# Fitting a nanobody to a helical face of DUF6455

A helical surface that mixes hydrophobic side chains with charged ones poses a double problem: a binder has to cover the nonpolar patches while offering partners to the charges it shields from water. The target here, a DUF6455 domain-containing protein from Alphaproteobacteria, presents such a surface, and the binder is a nanobody (VHH).

Target sequence: MGLMKRLDERAGLMGRMMRTVGADDAMPSGMMLETAMRKAASRCLGCERPADCAHWLEAHEDGAAHAPDFCPNGDLFAAWTGQAKA

Starting nanobody: EVQLVESGGGLVQPGGSLTLSCAASGFSSSIFYLAWYRQAPGKKRELVAAILLDVYTAYMDSVKGRFTISRDNAKNSVYLQMNSLRAEDTAVYYCARYDYRRPEYYSWGQGTLVTVSS

Structure prediction before any mutation:
């Protein structure tokens, strides 16, 4: 139960986060994307804050420049969009 | 628009095997999550197996060791190999997907019926 439900939940959260910060339009293609997505999925599966992620996403349905500070994929998405934090 | 088409269902005896297929059309390079659900008459739809990318797989306890989920990225398809079938596996099986380029799409096919009976 735990792993299967975790995969389902985290796939949804990761996809919504990418859309919210614009990473889905800025991601690379080909092998670079495949490698990055495997790492991103691993990070998201290990994240301990899915409820905070869901609440943040609900509060930012119109979009955001950056993922929340707790998101383990925030730096990856920022690199894709060119909006790295100072 | 992505459409999901399940196939491979049928009537099989206990102990038998079936392979279900789920083909998705449309945005094939962006689909990263696929899952099989099933629903028996009068019961809630339940998650049977899931695959994230081509790396992470998980199964419900009652099918572990009997079912195997796999995907073929070139054909944008996912498969569910079902072995050692039992009467309790009788259900309509649905595939579902999540697409990171279209994250609001969590869609179902029309389903394929699996009947396990003597």
């Amino acid at each position: 139960m735990g792993l299967m439900k975790r995969l389902d939940e985290r796939a949804g959260l990761m996809g919504r986060m990418m859309r919210t910060v614009g990473a889905d339009d800025a991601m690379p293609s080909g092998m670079m994307l495949e490698t990055a997505m495997r790492k991103a999925a691993s990070r998201c599966l290990g994240c301990e804050r899915p409820a905070d992620c869901a609440h943040w996403l609900e509060a930012h349905e119109d979009g955001a420049a950056h993922a929340p500070d707790f998101c383990p994929n925030g730096d990856l998405f920022a690199a894709w969009t060119g909006q790295a934090k100072a | 628009e992505v459409q999901l088409v399940e196939s491979g269902g049928g009537l099989v005896q206990p102990g038998g095997s079936l392979t279900l297929s789920c083909a998705a059309s449309g945005f094939s390079s962006s689909i990263f999550y696929l899952a099989w659900y099933r629903q028996a008459p009068g019961k809630k739809r339940e998650l049977v197996a899931a695959i994230l990318l081509d790396v992470y797989t998980a199964y419900m306890d009652s099918v572990k060791g009997r079912f195997t989920i796999s995907r073929d990225n070139a054909k944008n398809s996912v498969y569910l190999q079902m072995n050692s079938l039992r009467a309790e596996d009788t259900a309509v099986y649905y595939c579902a997907r999540y697409d990171y380029r279209r994250p609001e799409y969590y869609s179902w096919g029309q389903g394929t019926l699996v009947t396990v009976s003597s």

All structures and binding outcomes described here come from computational prediction, not measurement. Residues are numbered sequentially along each chain, without an antibody numbering scheme, and belong to the binder unless labelled as the target's. Each step mutates the working design, the best variant so far, and is judged against it.

## The helical face and its charges

In step 1, p.Tyr56Glu/p.Pro103Asp is expected to hurt. In the starting design, Tyr56 of CDR2 lies against target Leu7, Ser42 and Leu45, while Pro103 of CDR3 rests on target Gly15 and Arg19. The variant cannot be placed reliably on the target. Both mutations replace packing surface with a carboxylate, which is costly to bury, so either could be responsible.

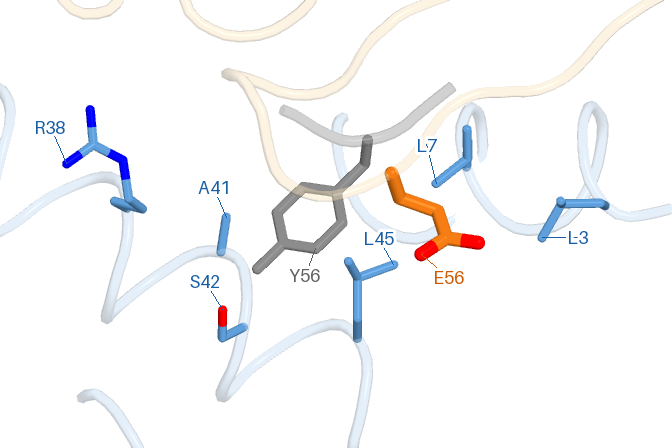
The site of p.Tyr56Glu, with the old side chain in gray, the new one in orange and target residues, including Leu7, Ser42 and Leu45, in blue. These views use one predicted model apiece and draw its polar contacts as dashes; the text follows the consensus of the predictions, so the two can differ.

Step 2, p.Tyr33Arg/p.Leu53Ile, makes the modelled interaction much weaker. Tyr33 of CDR1 covers target Leu7, Asp8 and Ala11 and hydrogen bonds to the aspartate; Leu53 of CDR2 meets target Met37 and Arg38. No dependable binding geometry emerges for the variant. Arginine could in principle pair with the aspartate, but may be a poor substitute for a ring on this partly nonpolar patch. The effect of isoleucine cannot be separated out.

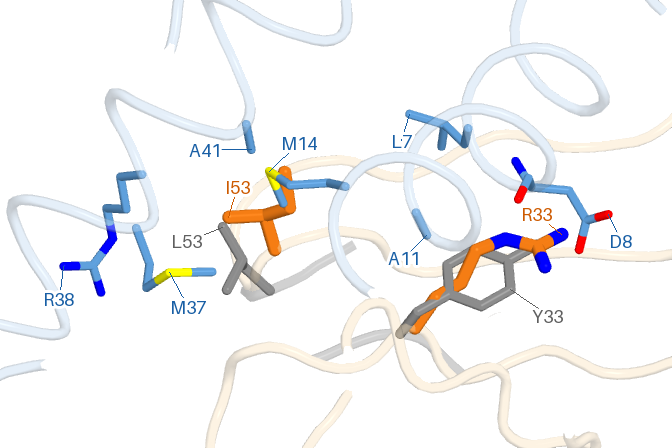
The p.Tyr33Arg/p.Leu53Ile variant laid onto the earlier design's pose, near target Leu7, Asp8, Ala11, Met37 and Arg38.

With p.Tyr33Phe/p.Tyr98Arg in step 3, the modelled interaction gets stronger. Phe33 keeps the packing against target Leu7, Asp8 and Ala11 but gives up the hydrogen bond. In CDR3, Tyr98 touches target Ala11 and Gly12 and bonds to the glycine's backbone; its replacement, Arg98, still touches that glycine and forms a salt bridge with target Asp8. The mutations may be complementary, since the aspartate loses a neutral partner and gains a charged one. Both enter the working design.

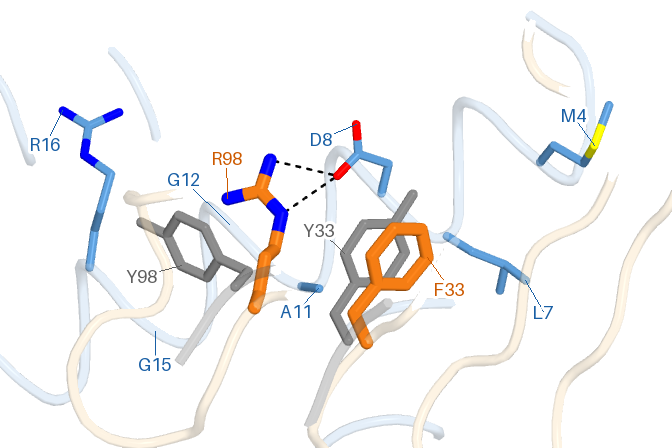
The p.Tyr33Phe/p.Tyr98Arg mutations beside target Leu7, Asp8, Ala11 and Gly12.

## The CDR1 and CDR2 surface

Step 4 introduces p.Phe32Tyr/p.Leu53Val, which is expected to help. Phe32 of CDR1 contacts target Ala11, Met14 and Met37. Tyr32 retains the first two and adds a hydrogen bond to the backbone of target Ala11, while Val53 has the same partners as leucine. Nearby, Tyr56 leaves target Leu7 and bonds to the backbone of target Arg38, although the Arg101 backbone loses its bond to target Arg19. The new hydrogen bonds plausibly contribute, and both mutations are carried forward.

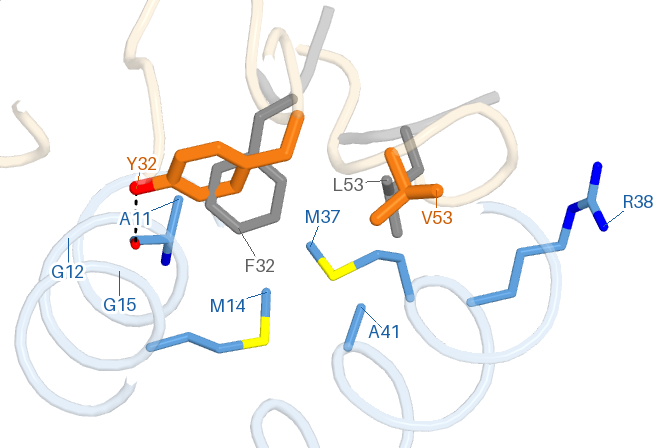
The p.Phe32Tyr/p.Leu53Val mutations with target Ala11, Met14, Met37 and Arg38.

In step 5, p.Ser29Gly/p.Tyr56Arg weakens the modelled interaction and is set aside. Position 29 in CDR1 has no lasting contact in either form. Tyr56 lies against target Ala41, Ser42 and Leu45, whereas Arg56 lies along target Leu3, Leu7 and Leu45 and lacks the bond to the backbone of target Arg38. A ring may fit here better than a flexible, charged chain, though glycine could also loosen CDR1.

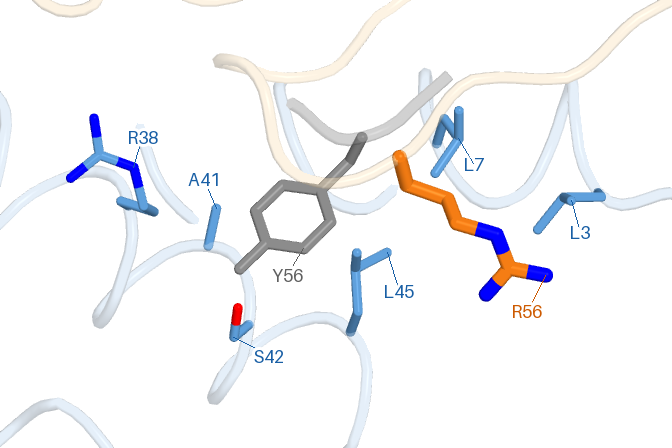
The p.Tyr56Arg mutation among target Leu3, Leu7, Arg38, Ala41, Ser42 and Leu45.

The pair in step 6, p.Tyr32Ser/p.Asp54Glu, is expected to hurt. Serine loses both the packing and the backbone hydrogen bond of Tyr32. In CDR2, Glu54 behaves like Asp54, bridging to target Arg38 while sitting near the like charge of target Glu34. Elsewhere, Tyr56 loses its backbone bond and Tyr100 leaves target Met18, so the cost may be spread across the loops. The working design is unchanged.

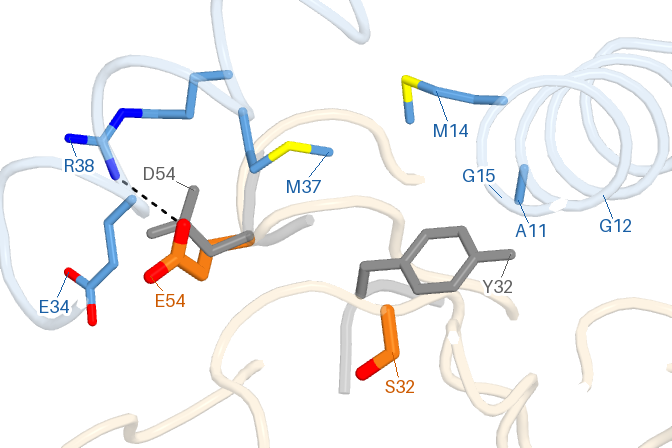
The p.Tyr32Ser/p.Asp54Glu mutations near target Ala11, Met14, Glu34 and Arg38.

Step 7, p.Ala50Ile/p.Thr57Met, leaves the modelled interaction about the same. In CDR2, Ala50 only grazes target Met4 and Leu7, while the larger isoleucine presses against target Leu7 and Asp8. Position 57 stays marginal. The binder shifts, so that Ser29 bonds to target Asp24, but Tyr32 leaves target Ala11 and Phe33 leaves target Leu7. Gains and losses appear to cancel, and neither mutation is kept.

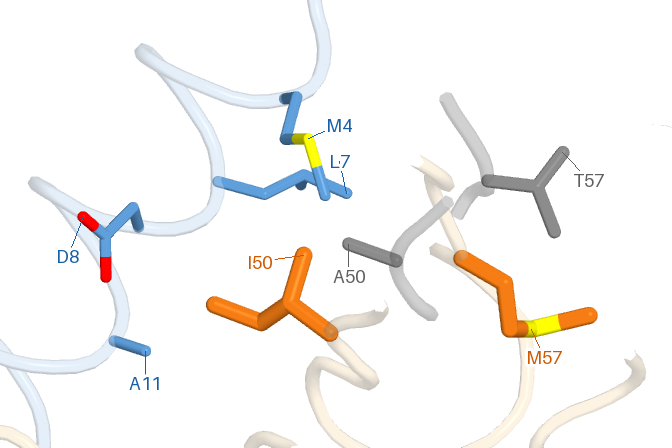
The p.Ala50Ile/p.Thr57Met mutations with target Met4, Leu7, Asp8 and Ala11.

In step 8, p.Tyr32Asp/p.Asp54Asn is expected to make little difference. Neither new side chain holds a contact, so the Tyr32 interactions and the Asp54 salt bridge to target Arg38 disappear. Meanwhile Ser30 bonds to target Glu34, and Ile31 settles against target Leu33 and Met37. These CDR1 neighbours may compensate, which suggests that the ring at position 32 is not indispensable. The variant is not adopted.

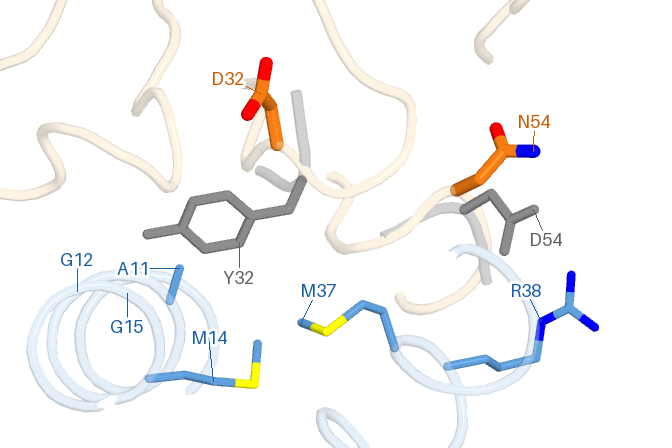
The p.Tyr32Asp/p.Asp54Asn mutations beside target Ala11, Met14, Met37 and Arg38.

## Around target Asp8

After p.Tyr32Phe/p.Tyr106Ser in step 9, the modelled interaction gets weaker. Phe32 still covers target Ala11 and Met14 and also touches target Gly15, but cannot bond to the backbone. In CDR3, the short Ser106 loses the hydrogen bond that Tyr106 makes to target Asp8. The salt bridge from Glu104 to target Arg19 also goes. Any of these polar losses could matter, and both tyrosines stay.

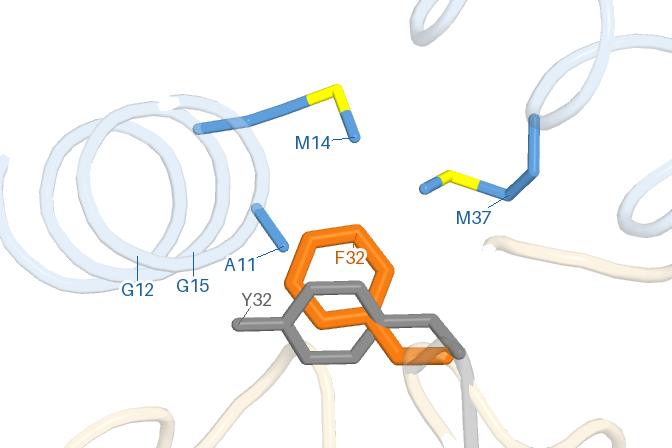
The p.Tyr32Phe mutation next to target Ala11, Met14 and Gly15.

Step 10, p.Arg98Tyr/p.Pro103Asp, is expected to hurt greatly. It removes the salt bridge to target Asp8 along with the proline lying on target Gly15, Arg16 and Arg19, and the variant's placement is uncertain. Aspartate might seem suited to the nearby arginines, yet Asp103 appears in an unfavorable pair here as in step 1. One reading is that the helix surface left open by glycine suits a compact, nonpolar ring.

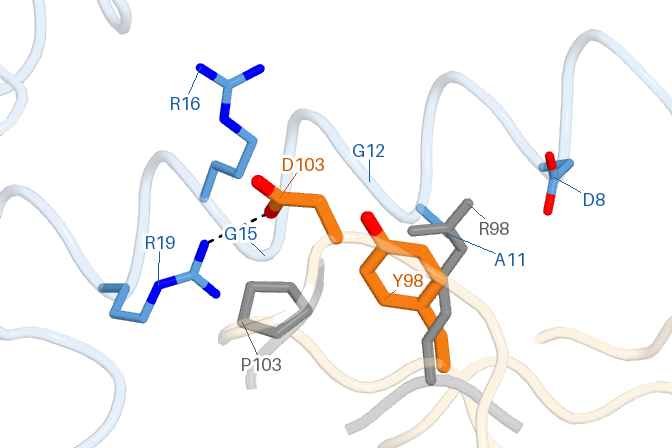
The p.Arg98Tyr/p.Pro103Asp mutations with target Asp8, Gly12, Gly15, Arg16 and Arg19.

With p.Phe33Trp/p.Arg98Glu in step 11, the modelled interaction becomes far weaker. No trustworthy arrangement of the complex results, so the explanation rests on the old contacts. Glutamate puts a negative charge where Arg98 pairs with target Asp8, probably turning attraction into repulsion. Tryptophan may also crowd the space that Phe33 fills over target Leu7 and Ala11. The design from step 4 stands.

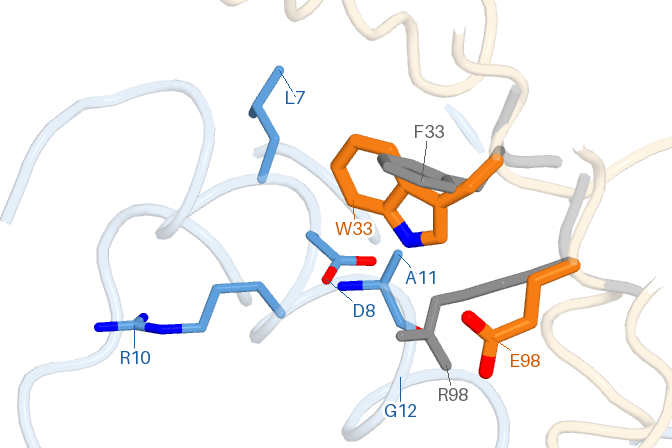
The p.Phe33Trp/p.Arg98Glu variant laid onto the earlier design's pose, near target Leu7, Asp8, Ala11 and Gly12.

## The patch at target Met14 and Met37

In step 12, p.Leu34Thr/p.Val53Leu is expected to help. Position 34 in CDR1 makes no sustained contact before or after, and the restored Leu53 meets target Met37 and Arg38 just as valine does. Pro103 gains contact with target Gly12 as Arg98 loses it, and Leu52 and Ala58 each shed some packing. These contacts do not explain the improvement. Both mutations pass into the working design.

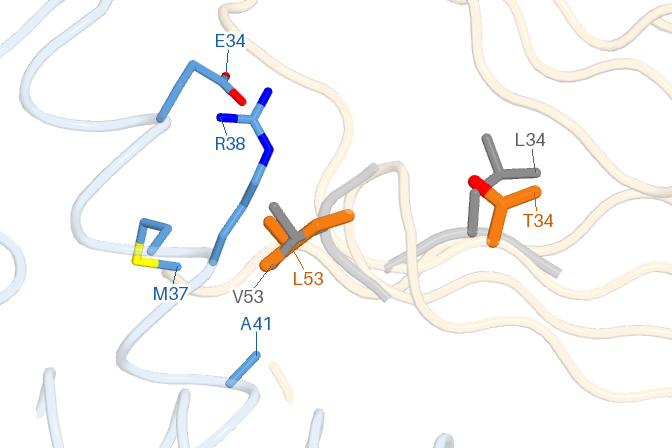
The p.Leu34Thr/p.Val53Leu mutations, shown with target Glu34, Met37, Arg38 and Ala41.

Step 13, p.Tyr32Trp/p.Thr57Asn, sharply weakens the modelled interaction. Trp32 covers target Ala11, Met14 and Met37 as tyrosine does, but without the backbone hydrogen bond. Asn57, like threonine, only brushes target Leu3 and Leu7. Tyr56 also loses its bond to the backbone of target Arg38, and Tyr100 leaves target Met18. The bulkier ring may disturb how the loops sit, although asparagine could affect CDR2 as well. Neither is retained.

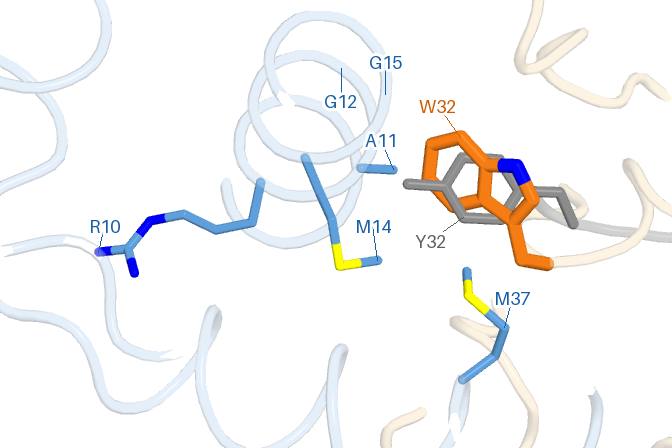
The p.Tyr32Trp mutation against target Ala11, Met14 and Met37.

## Along the target's N-terminal helix

The mutations of step 14, p.Ala58His/p.Pro103Gly, are expected to hurt substantially. Ala58 of CDR2 fits against target Leu3 and Met4, and Pro103 against target Gly12, Gly15 and Arg16. The variant has no well-defined position on the target. Histidine may be too large for the first site, while glycine removes both packing surface and backbone rigidity at the second.

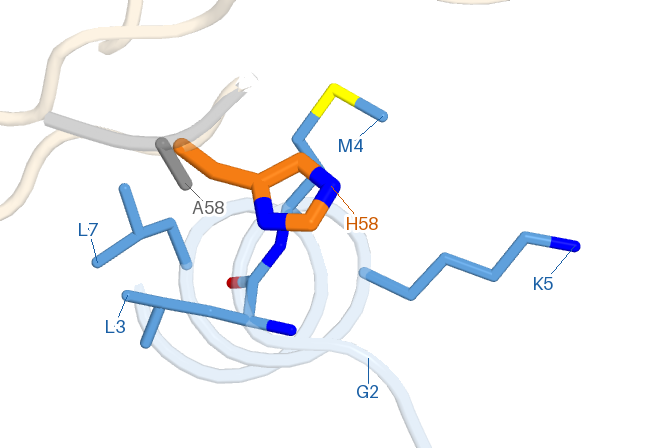
The p.Ala58His mutation near target Leu3, Met4 and Leu7, with the variant laid onto the earlier design's pose.

In step 15, p.Arg98Leu/p.Tyr106His makes the modelled interaction much weaker. Both original residues engage target Asp8, Arg98 through a salt bridge and Tyr106 through a hydrogen bond. Leucine can provide neither, and histidine has a shorter reach than tyrosine. The carboxylate is probably left poorly satisfied, though the predicted complex is too uncertain to show this.

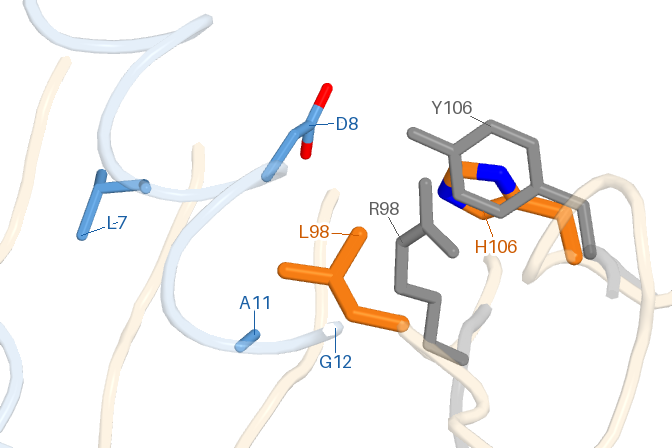
The p.Arg98Leu/p.Tyr106His mutations around target Leu7, Asp8, Ala11 and Gly12.

Step 16 brings p.Arg98Phe/p.Glu104Asp, which is expected to hurt severely. Phenylalanine cannot replace the charge pairing with target Asp8. Glu104 of CDR3 lies along target Arg16 and bridges to target Arg19, and aspartate, one methylene shorter, may not span that distance. Both salt bridges are therefore at risk, but without a reliable structure the new contacts are unknown.

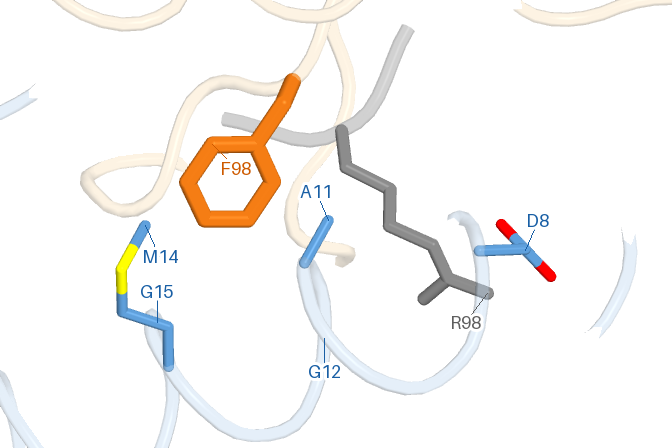
The p.Arg98Phe mutation beside target Asp8, Ala11 and Gly12.

With p.Phe33Leu/p.Glu104Leu in step 17, the modelled interaction gets far weaker. Leu33 touches only target Asp8, losing the ring's contacts with target Leu7 and Ala11. Leu104 keeps none of the glutamate's interactions with target Arg16 and Arg19. Tyr32 also comes away from target Ala11 and Met14, and new packing of Ile31 against target Met18 and Met37 apparently cannot make up the difference.

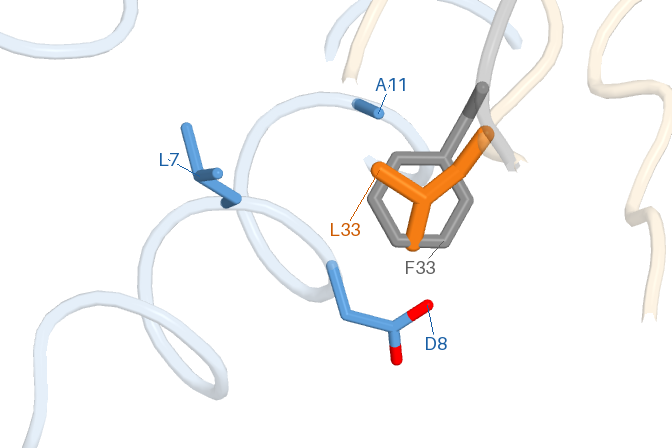
The p.Phe33Leu mutation with target Leu7, Asp8 and Ala11.

## The whole interface

The best design overall is the working design from step 12, whose modelled interaction is much stronger than that of the start and whose interface is predicted with confidence. It carries p.Phe32Tyr/p.Tyr33Phe/p.Leu34Thr/p.Tyr98Arg, position 53 having returned to leucine.

Final nanobody: EVQLVESGGGLVQPGGSLTLSCAASGFSSSIYFTAWYRQAPGKKRELVAAILLDVYTAYMDSVKGRFTISRDNAKNSVYLQMNSLRAEDTAVYYCARRDYRRPEYYSWGQGTLVTVSS

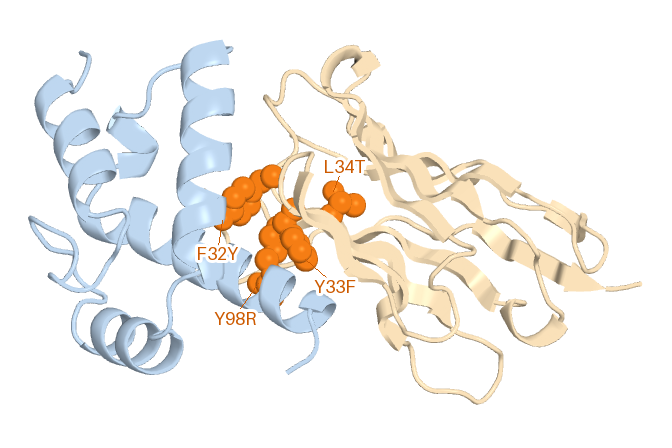
The whole final complex, with the target in pale blue, the binder in pale orange and the side chains that differ from the start as orange spheres.

Because every step changes two residues, preferences at single positions remain inferences. The predictions favor a binder that gives target Asp8 both a positive charge, Arg98, and a hydrogen bond donor, Tyr106, with Phe33 covering target Leu7 and Ala11 alongside. Tyr32 combines packing with a backbone hydrogen bond, although other CDR1 contacts may stand in for it. Farther along the helix, the favored residues are a compact Pro103 over the target's glycines and a Glu104 long enough to reach target Arg19.

In CDR2, the predictions favor an aliphatic residue at 53 against target Met37 and Arg38, tyrosine at 56 and a small side chain at 58; the Asp54 salt bridge appears more replaceable. They argue against acidic or purely hydrophobic residues at 98, charge at 56, aspartate or glycine at 103, tryptophan at 32 or 33, and loss of the ring at 33. The favored binder covers this shallow helical face with moderately sized side chains and supplies well-placed partners for its charges.